Client: The target is the Nuclease-associated modular DNA-binding 1 domain-containing protein from unclassified Caudoviricetes.

Target sequence: MTRRPVPIVATSIQTGEVFNYPSRAAAAESGGFCAATITLCIRGIVPSHAGFKFHATAKLDPPRRPKLAAKVKELRATGLSYAKTAKALGISESTAYYHARNRA

Starting minibinder: SRSRLTRAIVAEFQPKFREFYRRRVSAQAIARMLVRRARSVARENGMSPDEARELEQRAQGAFTIAWMKFLPKARREERARLSS

Co-folded model of the target and the binder:
């Protein structure tokens, strides 16, 4: 059983051209995007990816807690503050700080 | 000059698009090759880490637009050839 895919819209910043995809996976496959980074764009954590802005036509599922340490470290590596990292993952700043210090 | 470098990187890949399509190379695989090339170009030009990241993103965006415009044409040409 698979989750219902969330359709997404990719808009070129330079040209305004619009591409519709039935899922983030389809966008990655057809457009060469990184699906994880598309998620960050949709959640407002990163402003753009590969010269595109991304919008979802339905609400994404909340971030999963498994592998939080890995996700915290990934977001910190992109330059996000602990506050923004915590917001992106739906956790407290204290929890984000805890996971940044632990090995994943 | 970054616009010129972006165009040059994508122009290097565009002649190979039909070969990539014929061999069923994924857009992600092409994008990875293009990003590696953009990193090399950034190093050759003495770019900072932030400047290199910007070049990669611009080149990848320009590639995606060119690839997405190419795919419908390639699919039509393939259908025509198979309708012998």
């Amino acid at each position: 059983m698979t989750r219902r895919p969330v359709p997404i819209v990719a808009t070129s910043i330079q040209t305004g051209e619009v591409f519709n995809y039935p899922s983030r996976a389809a966008a990655a496959e057809s457009g060469g995007f990184c699906a994880a980074t598309i998620t960050l764009c949709i959640r407002g954590i990163v402003p753009s990816h590969a010269g595109f802005k991304f919008h979802a036509t339905a609400k994404l599922d909340p971030p999963r807690r498994p592998k939080l340490a890995a996700k915290v470290k990934e977001l910190r590596a992109t330059g996000l503050s602990y506050a923004k990292t915590a917001k992106a993952l739906g956790i407290s700043e204290s929890t984000a700080y805890y996971h940044a210090r632990n090995r994943a | 000059s970054r616009s010129r470098l972006t165009r040059a990187i994508v122009a290097e890949f565009q002649p190979k698009f039909r070969e990539f399509y014929r061999r069923r190379v994924s857009a992600q695989a092409i994008a990875r090759m293009l990003v590696r090339r953009a990193r090399s170009v950034a190093r050759e030009n003495g770019m900072s880490p932030d400047e290199a990241r910007e070049l990669e993103q611009r080149a990848q965006g320009a590639f995606t637009i060119a690839w997405m415009k190419f795919l419908p044409k390639a699919r039509r040409e393939e259908r025509a050839r198979l309708s012998s």

Consultant: Nothing here has been made or tested; all structures and binding effects are computed predictions.

Client: Which direction does affinity move with K16H in the binder's first helix?

Consultant: Upward, in the prediction. Neither lysine nor histidine touches the target steadily, so any benefit is presumably indirect. Elsewhere, binder M68 gains the target's F33 and F52 and I65 reaches target S12, while binder A27, Q28 and Q60 lose some contact. This variant becomes the current lead.

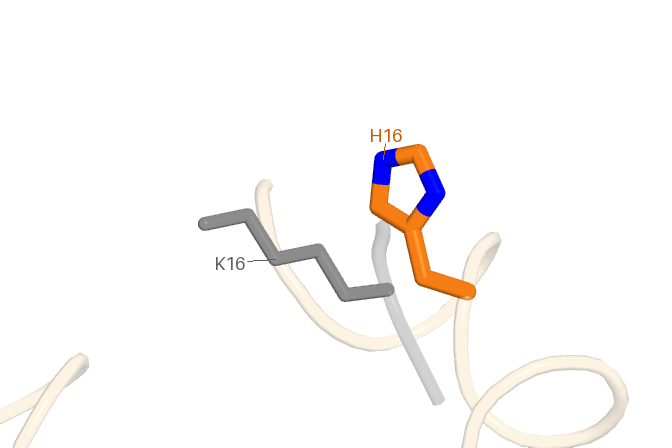
K16H, with no target residue near enough to draw; close-ups show the old side chain in gray, the new in orange and target residues in blue. Throughout, dashed lines are the polar contacts of just the one model drawn; some don't hold up in repeat predictions, and the text doesn't count them.

Client: What's the binding verdict on L71V with R75S, in the third helix?

Consultant: Unfavorable: weaker predicted binding. L71 rests against target S30 and R75 grazes it, whereas neither shorter replacement keeps a steady contact. Lost reach may be the cause, though either mutation could be responsible.

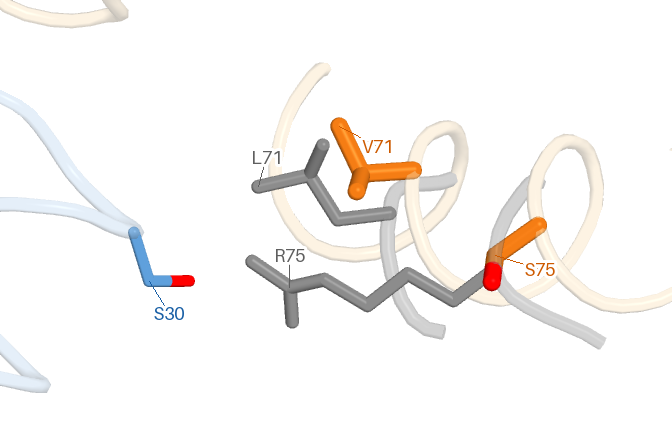
L71V and R75S beside target S30.

Client: Up, down or flat: how does I65G affect binding?

Consultant: Sharply down, as modelled. I65, in the third helix, lies against target S12, T15 and F19; with glycine, no reliable bound arrangement emerges. Glycine removes the hydrophobic side chain and tends to loosen helices, and both effects could matter.

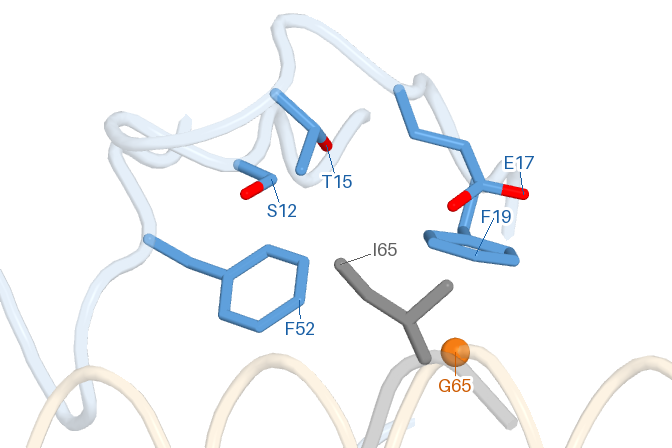
I65G with target S12, T15, E17, F19 and F52.

Client: Is it true that T64P would leave binding unaffected?

Consultant: No, predicted binding drops steeply. T64 sits against target G31, F33 and F52, and the proline variant cannot be placed with confidence. Proline lacks the amide hydrogen a helix needs, so it probably distorts the third helix where it meets the target.

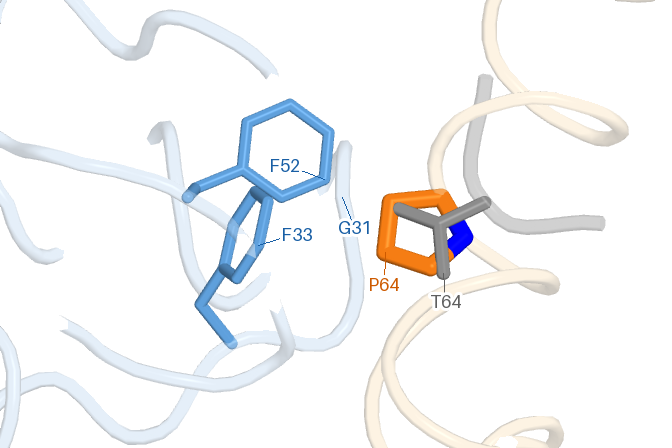
T64P with target G31, F33 and F52.

Client: Would Q28S with R58Y help or hurt?

Consultant: Hurt, by the prediction. In the second helix, binder position 28 trades contact with target G32 for a hydrogen bond to the backbone of target A28. In the third, tyrosine meets target Q14 as arginine does, but binder I65 loses target S12 and T15. The two mutations' effects can't be separated here.

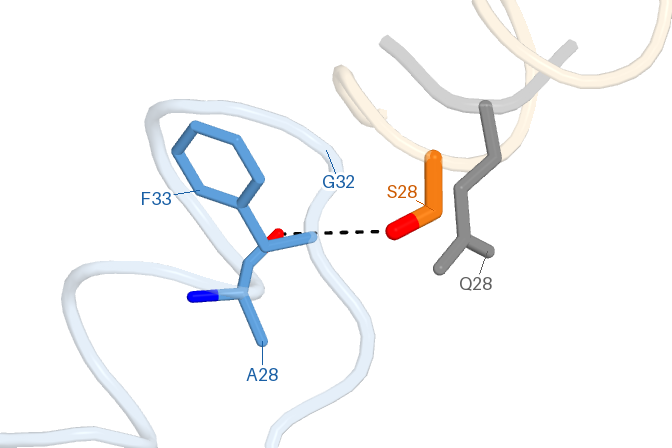
Q28S with target A28, G32 and F33.

Client: How would binding shift if the binder took on L71Y and R75K?

Consultant: It is predicted to weaken greatly. The current lead touches target S30 through L71 and, faintly, R75, but this variant yields no trustworthy complex. Lysine keeps the charge, and tyrosine may fit poorly in leucine's place, though the pair doesn't isolate either.

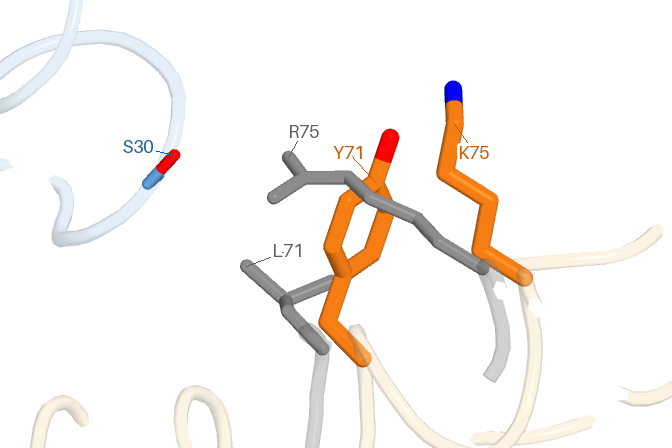
L71Y and R75K beside target S30.

Client: Which way does affinity move with R58A?

Consultant: Downward, in the model. Arginine lies against target Q14, which alanine only brushes, and binder I65 again loses target S12 and T15. Arginine's long side chain may help seat this edge of the interface.

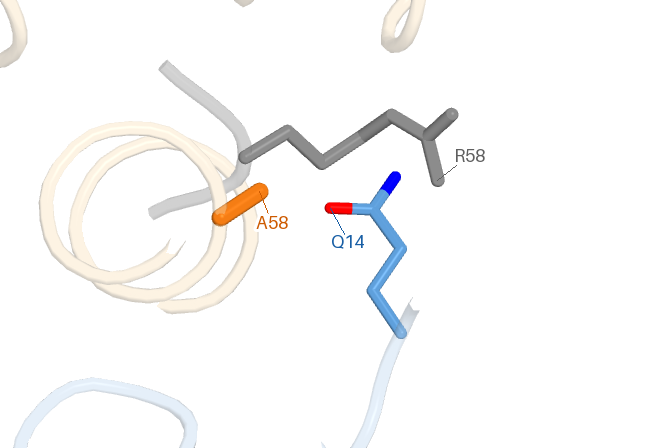
R58A beside target Q14.

Client: What's the verdict on L71I?

Consultant: Very unfavorable: much weaker predicted binding. Leucine touches target S30, while its isomer leaves the binder without a dependable placement. Branching next to the backbone, as in valine, may suit this helical site poorly, but the contacts don't explain so large a loss.

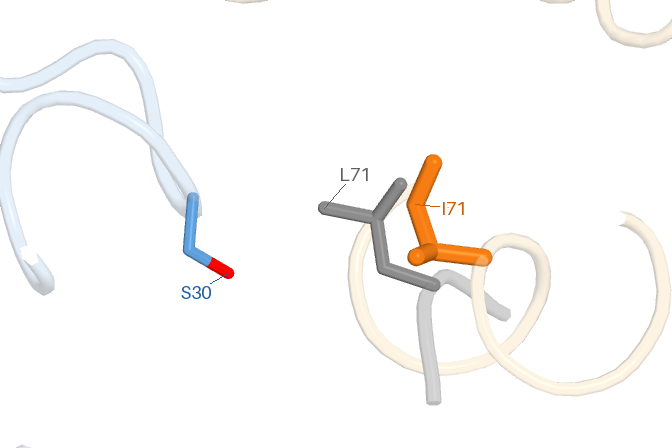
L71I beside target S30.

Client: Up, down or flat for R58S?

Consultant: Down, as computed. Serine scarcely reaches target Q14, and binder I65 slips from target S12 and T15, as with alanine. A small polar group seems no substitute for arginine, so the current lead still carries only K16H.

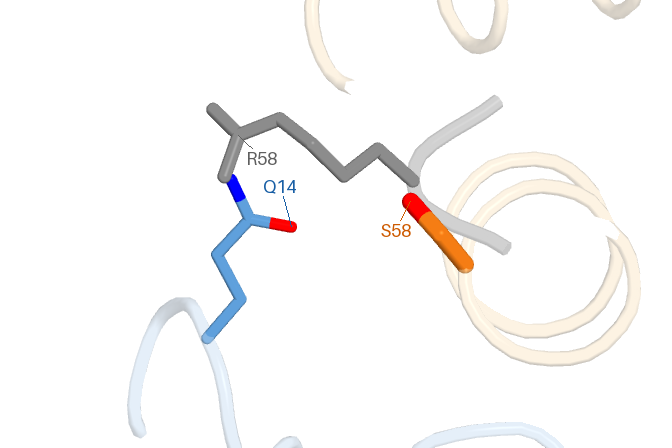
R58S beside target Q14.

Client: Is it true that Q57D with M68Q, both in the third helix, would leave binding unaffected?

Consultant: No, predicted binding rises. Q57 has no steady partner, whereas aspartate meets target A50, and binder G61 forms a backbone hydrogen bond with that residue. At 68, glutamine gives up methionine's contacts with target G31, F33 and F52, keeps F19, Y21 and S30, and hydrogen-bonds to Y21. Better polar pairing may outweigh the lost hydrophobic contact, though neither mutation can take sole credit. Both join the current lead.

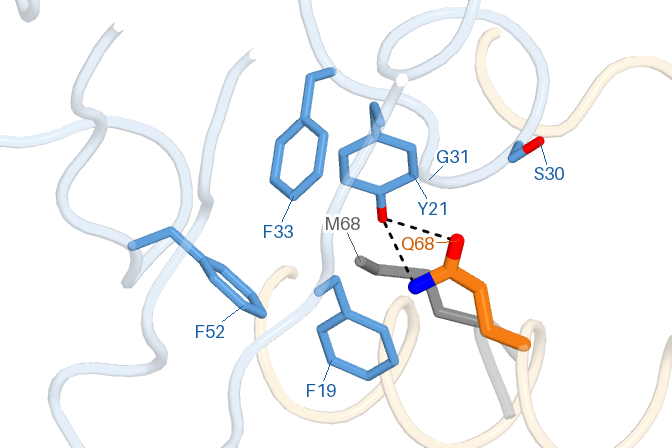
M68Q with target F19, Y21, S30, G31, F33 and F52.

Client: Would I65T help or hurt?

Consultant: It is expected to hurt. In the current lead, isoleucine presses against target E17, F19 and F52; threonine only skims these and S12. Together with the glycine result, that suggests the aromatic rings need a sizeable hydrophobic partner.

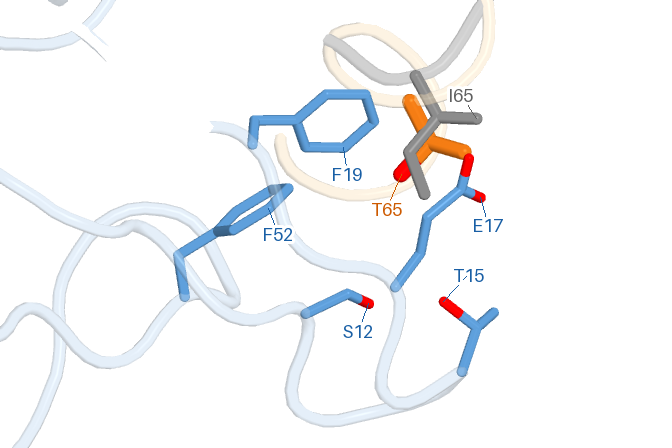
I65T with target S12, T15, E17, F19 and F52.

Client: How would binding shift with F63T and Q68Y?

Consultant: It would likely weaken drastically, as the model finds no convincing complex. Binder F63 only grazes target G31, while Q68 touches target F19, Y21 and S30 and hydrogen-bonds to Y21. A rigid ring may not fit where flexible methionine and glutamine do, or losing F63 may unsettle the binder's fold.

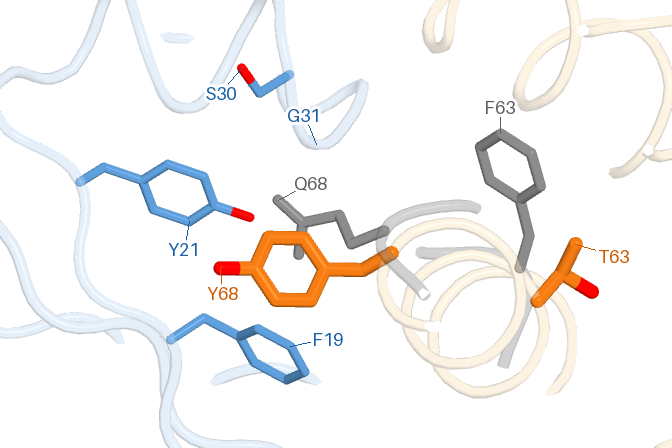
F63T and Q68Y with target F19, Y21, S30 and G31.

Client: Which direction does affinity move with T64V?

Consultant: Strongly upward, in the prediction. Valine swaps threonine's hydroxyl for a methyl, giving up a hydrogen bond to the backbone of target G31. It keeps contact with target G31, F33 and F52 and adds G32, so this glycine and phenylalanine patch seems to prefer a nonpolar group of similar shape. Binder Q28 and D57 also gain hydrogen bonds to the backbones of target A28 and A50, respectively, while G61 loses its own. This variant becomes the current lead.

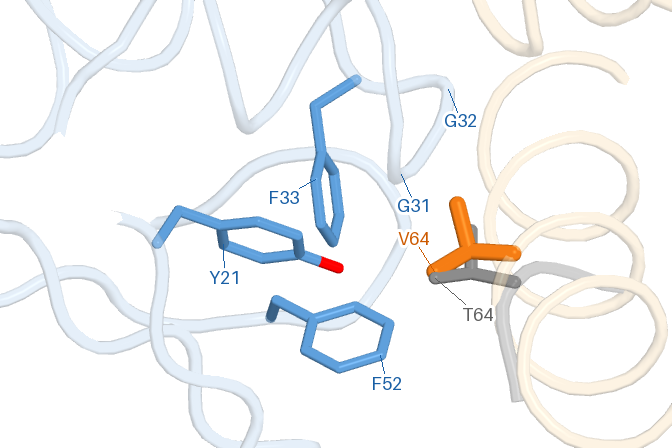
T64V with target Y21, G31, G32, F33 and F52.

Client: What's the binding verdict on G61A?

Consultant: Strongly unfavorable, as predicted. Glycine, in the third helix, lightly touches target A50 and F52. Alanine meets F52 more firmly, but binder A27 and Q28 lose their backbone hydrogen bonds to target E29 and A28. Despite some new contacts elsewhere, the added methyl may act as a wedge that shifts the binder.

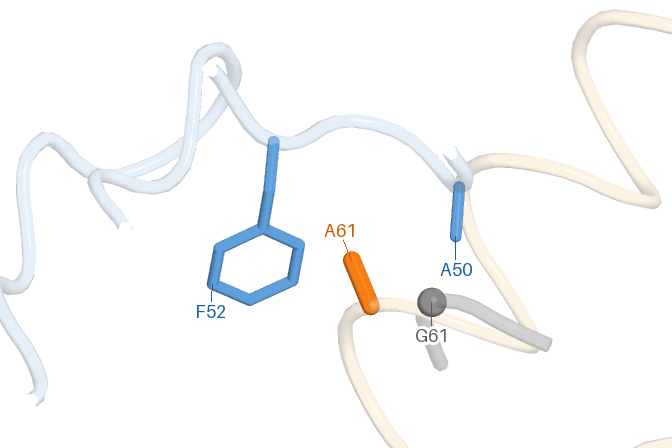
G61A with target A50 and F52.

Client: Up, down or flat for Q28N with Q60H?

Consultant: Flat, in the model. Asparagine keeps the backbone hydrogen bond to target A28, which needs no particular side chain, and adds contact with target G32. In the third helix, histidine copies Q60, hydrogen-bonding to the backbone of target G32 and touching A50. The current lead stays.

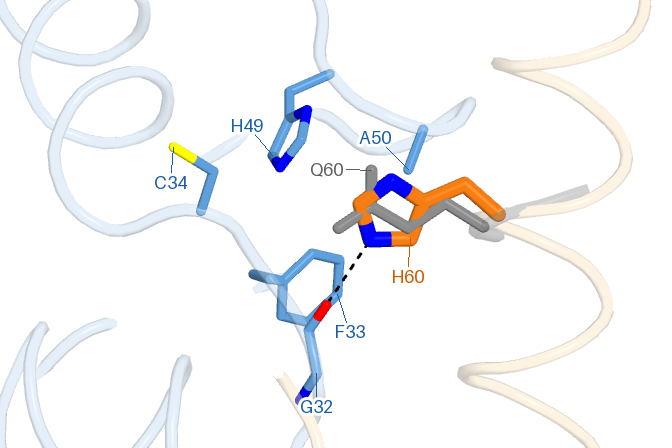
Q60H with target G32, F33, C34, H49 and A50.

Client: Is it true that Q60H alone would leave binding unaffected?

Consultant: Yes, predicted binding is essentially unchanged. Histidine again preserves glutamine's contacts with target G32 and A50. Binder W67 gains a hydrogen bond to the backbone of target S30, while D57 loses its bond to A50. This suggests Q28N is also roughly neutral in the pair, and neither is kept.

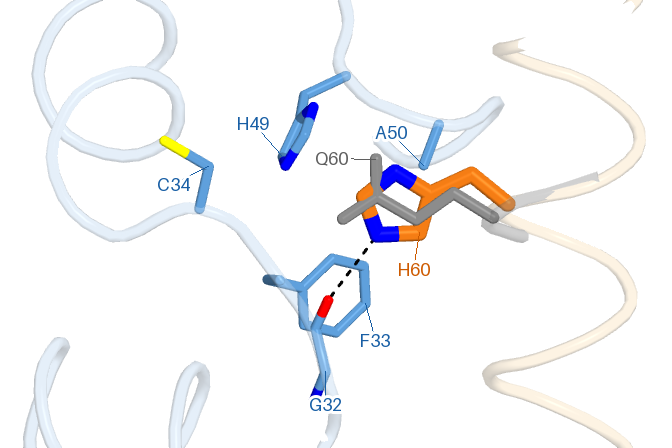
Q60H alone, with target G32, F33, C34, H49 and A50.

Client: Which design comes out best overall?

Consultant: The one carrying K16H, Q57D, T64V and M68Q, which is predicted to bind far better than the start, with a confidently modelled interface.

Final sequence: SRSRLTRAIVAEFQPHFREFYRRRVSAQAIARMLVRRARSVARENGMSPDEARELEDRAQGAFVIAWQKFLPKARREERARLSS

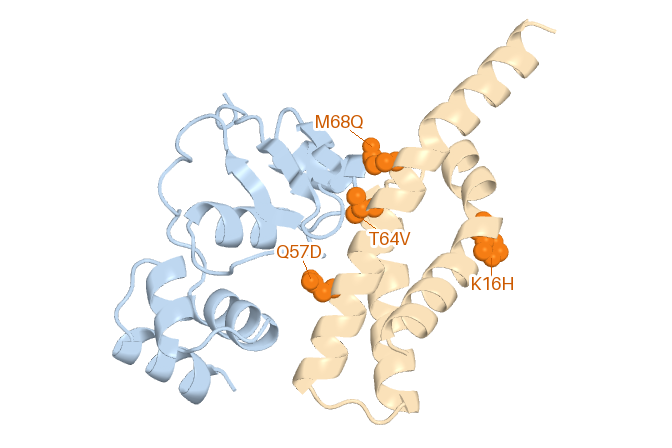
The final complex, with the target pale blue, the binder pale orange and side chains that differ from the start as orange spheres.

Client: What does this target want from a binder?

Consultant: The predictions favor a hydrophobic center on the binder's third helix: compact valine at 64 against target G31, G32, F33 and F52, isoleucine at 65 against F52, and glycine at 61, apparently to leave room.

Around that center, they favor hydrogen bonds to the target's backbone. In the final model, binder A27 and Q28 pair with target E29 and A28, D57 with A50, Q60 with G32, and Q68 with S30 while also touching F19. Histidine serves equally at 60, and D57 and Q68 are supported only as a pair. H16, R58 and L71 are also preferred, although the contacts explain them less well.

The predictions argue against proline at 64, glycine or threonine at 65, even a methyl at 61, short side chains at 58 and isoleucine at 71. Tyrosine at 58, 68 or 71 and valine at 71 are suspect too, though each appears only alongside another mutation.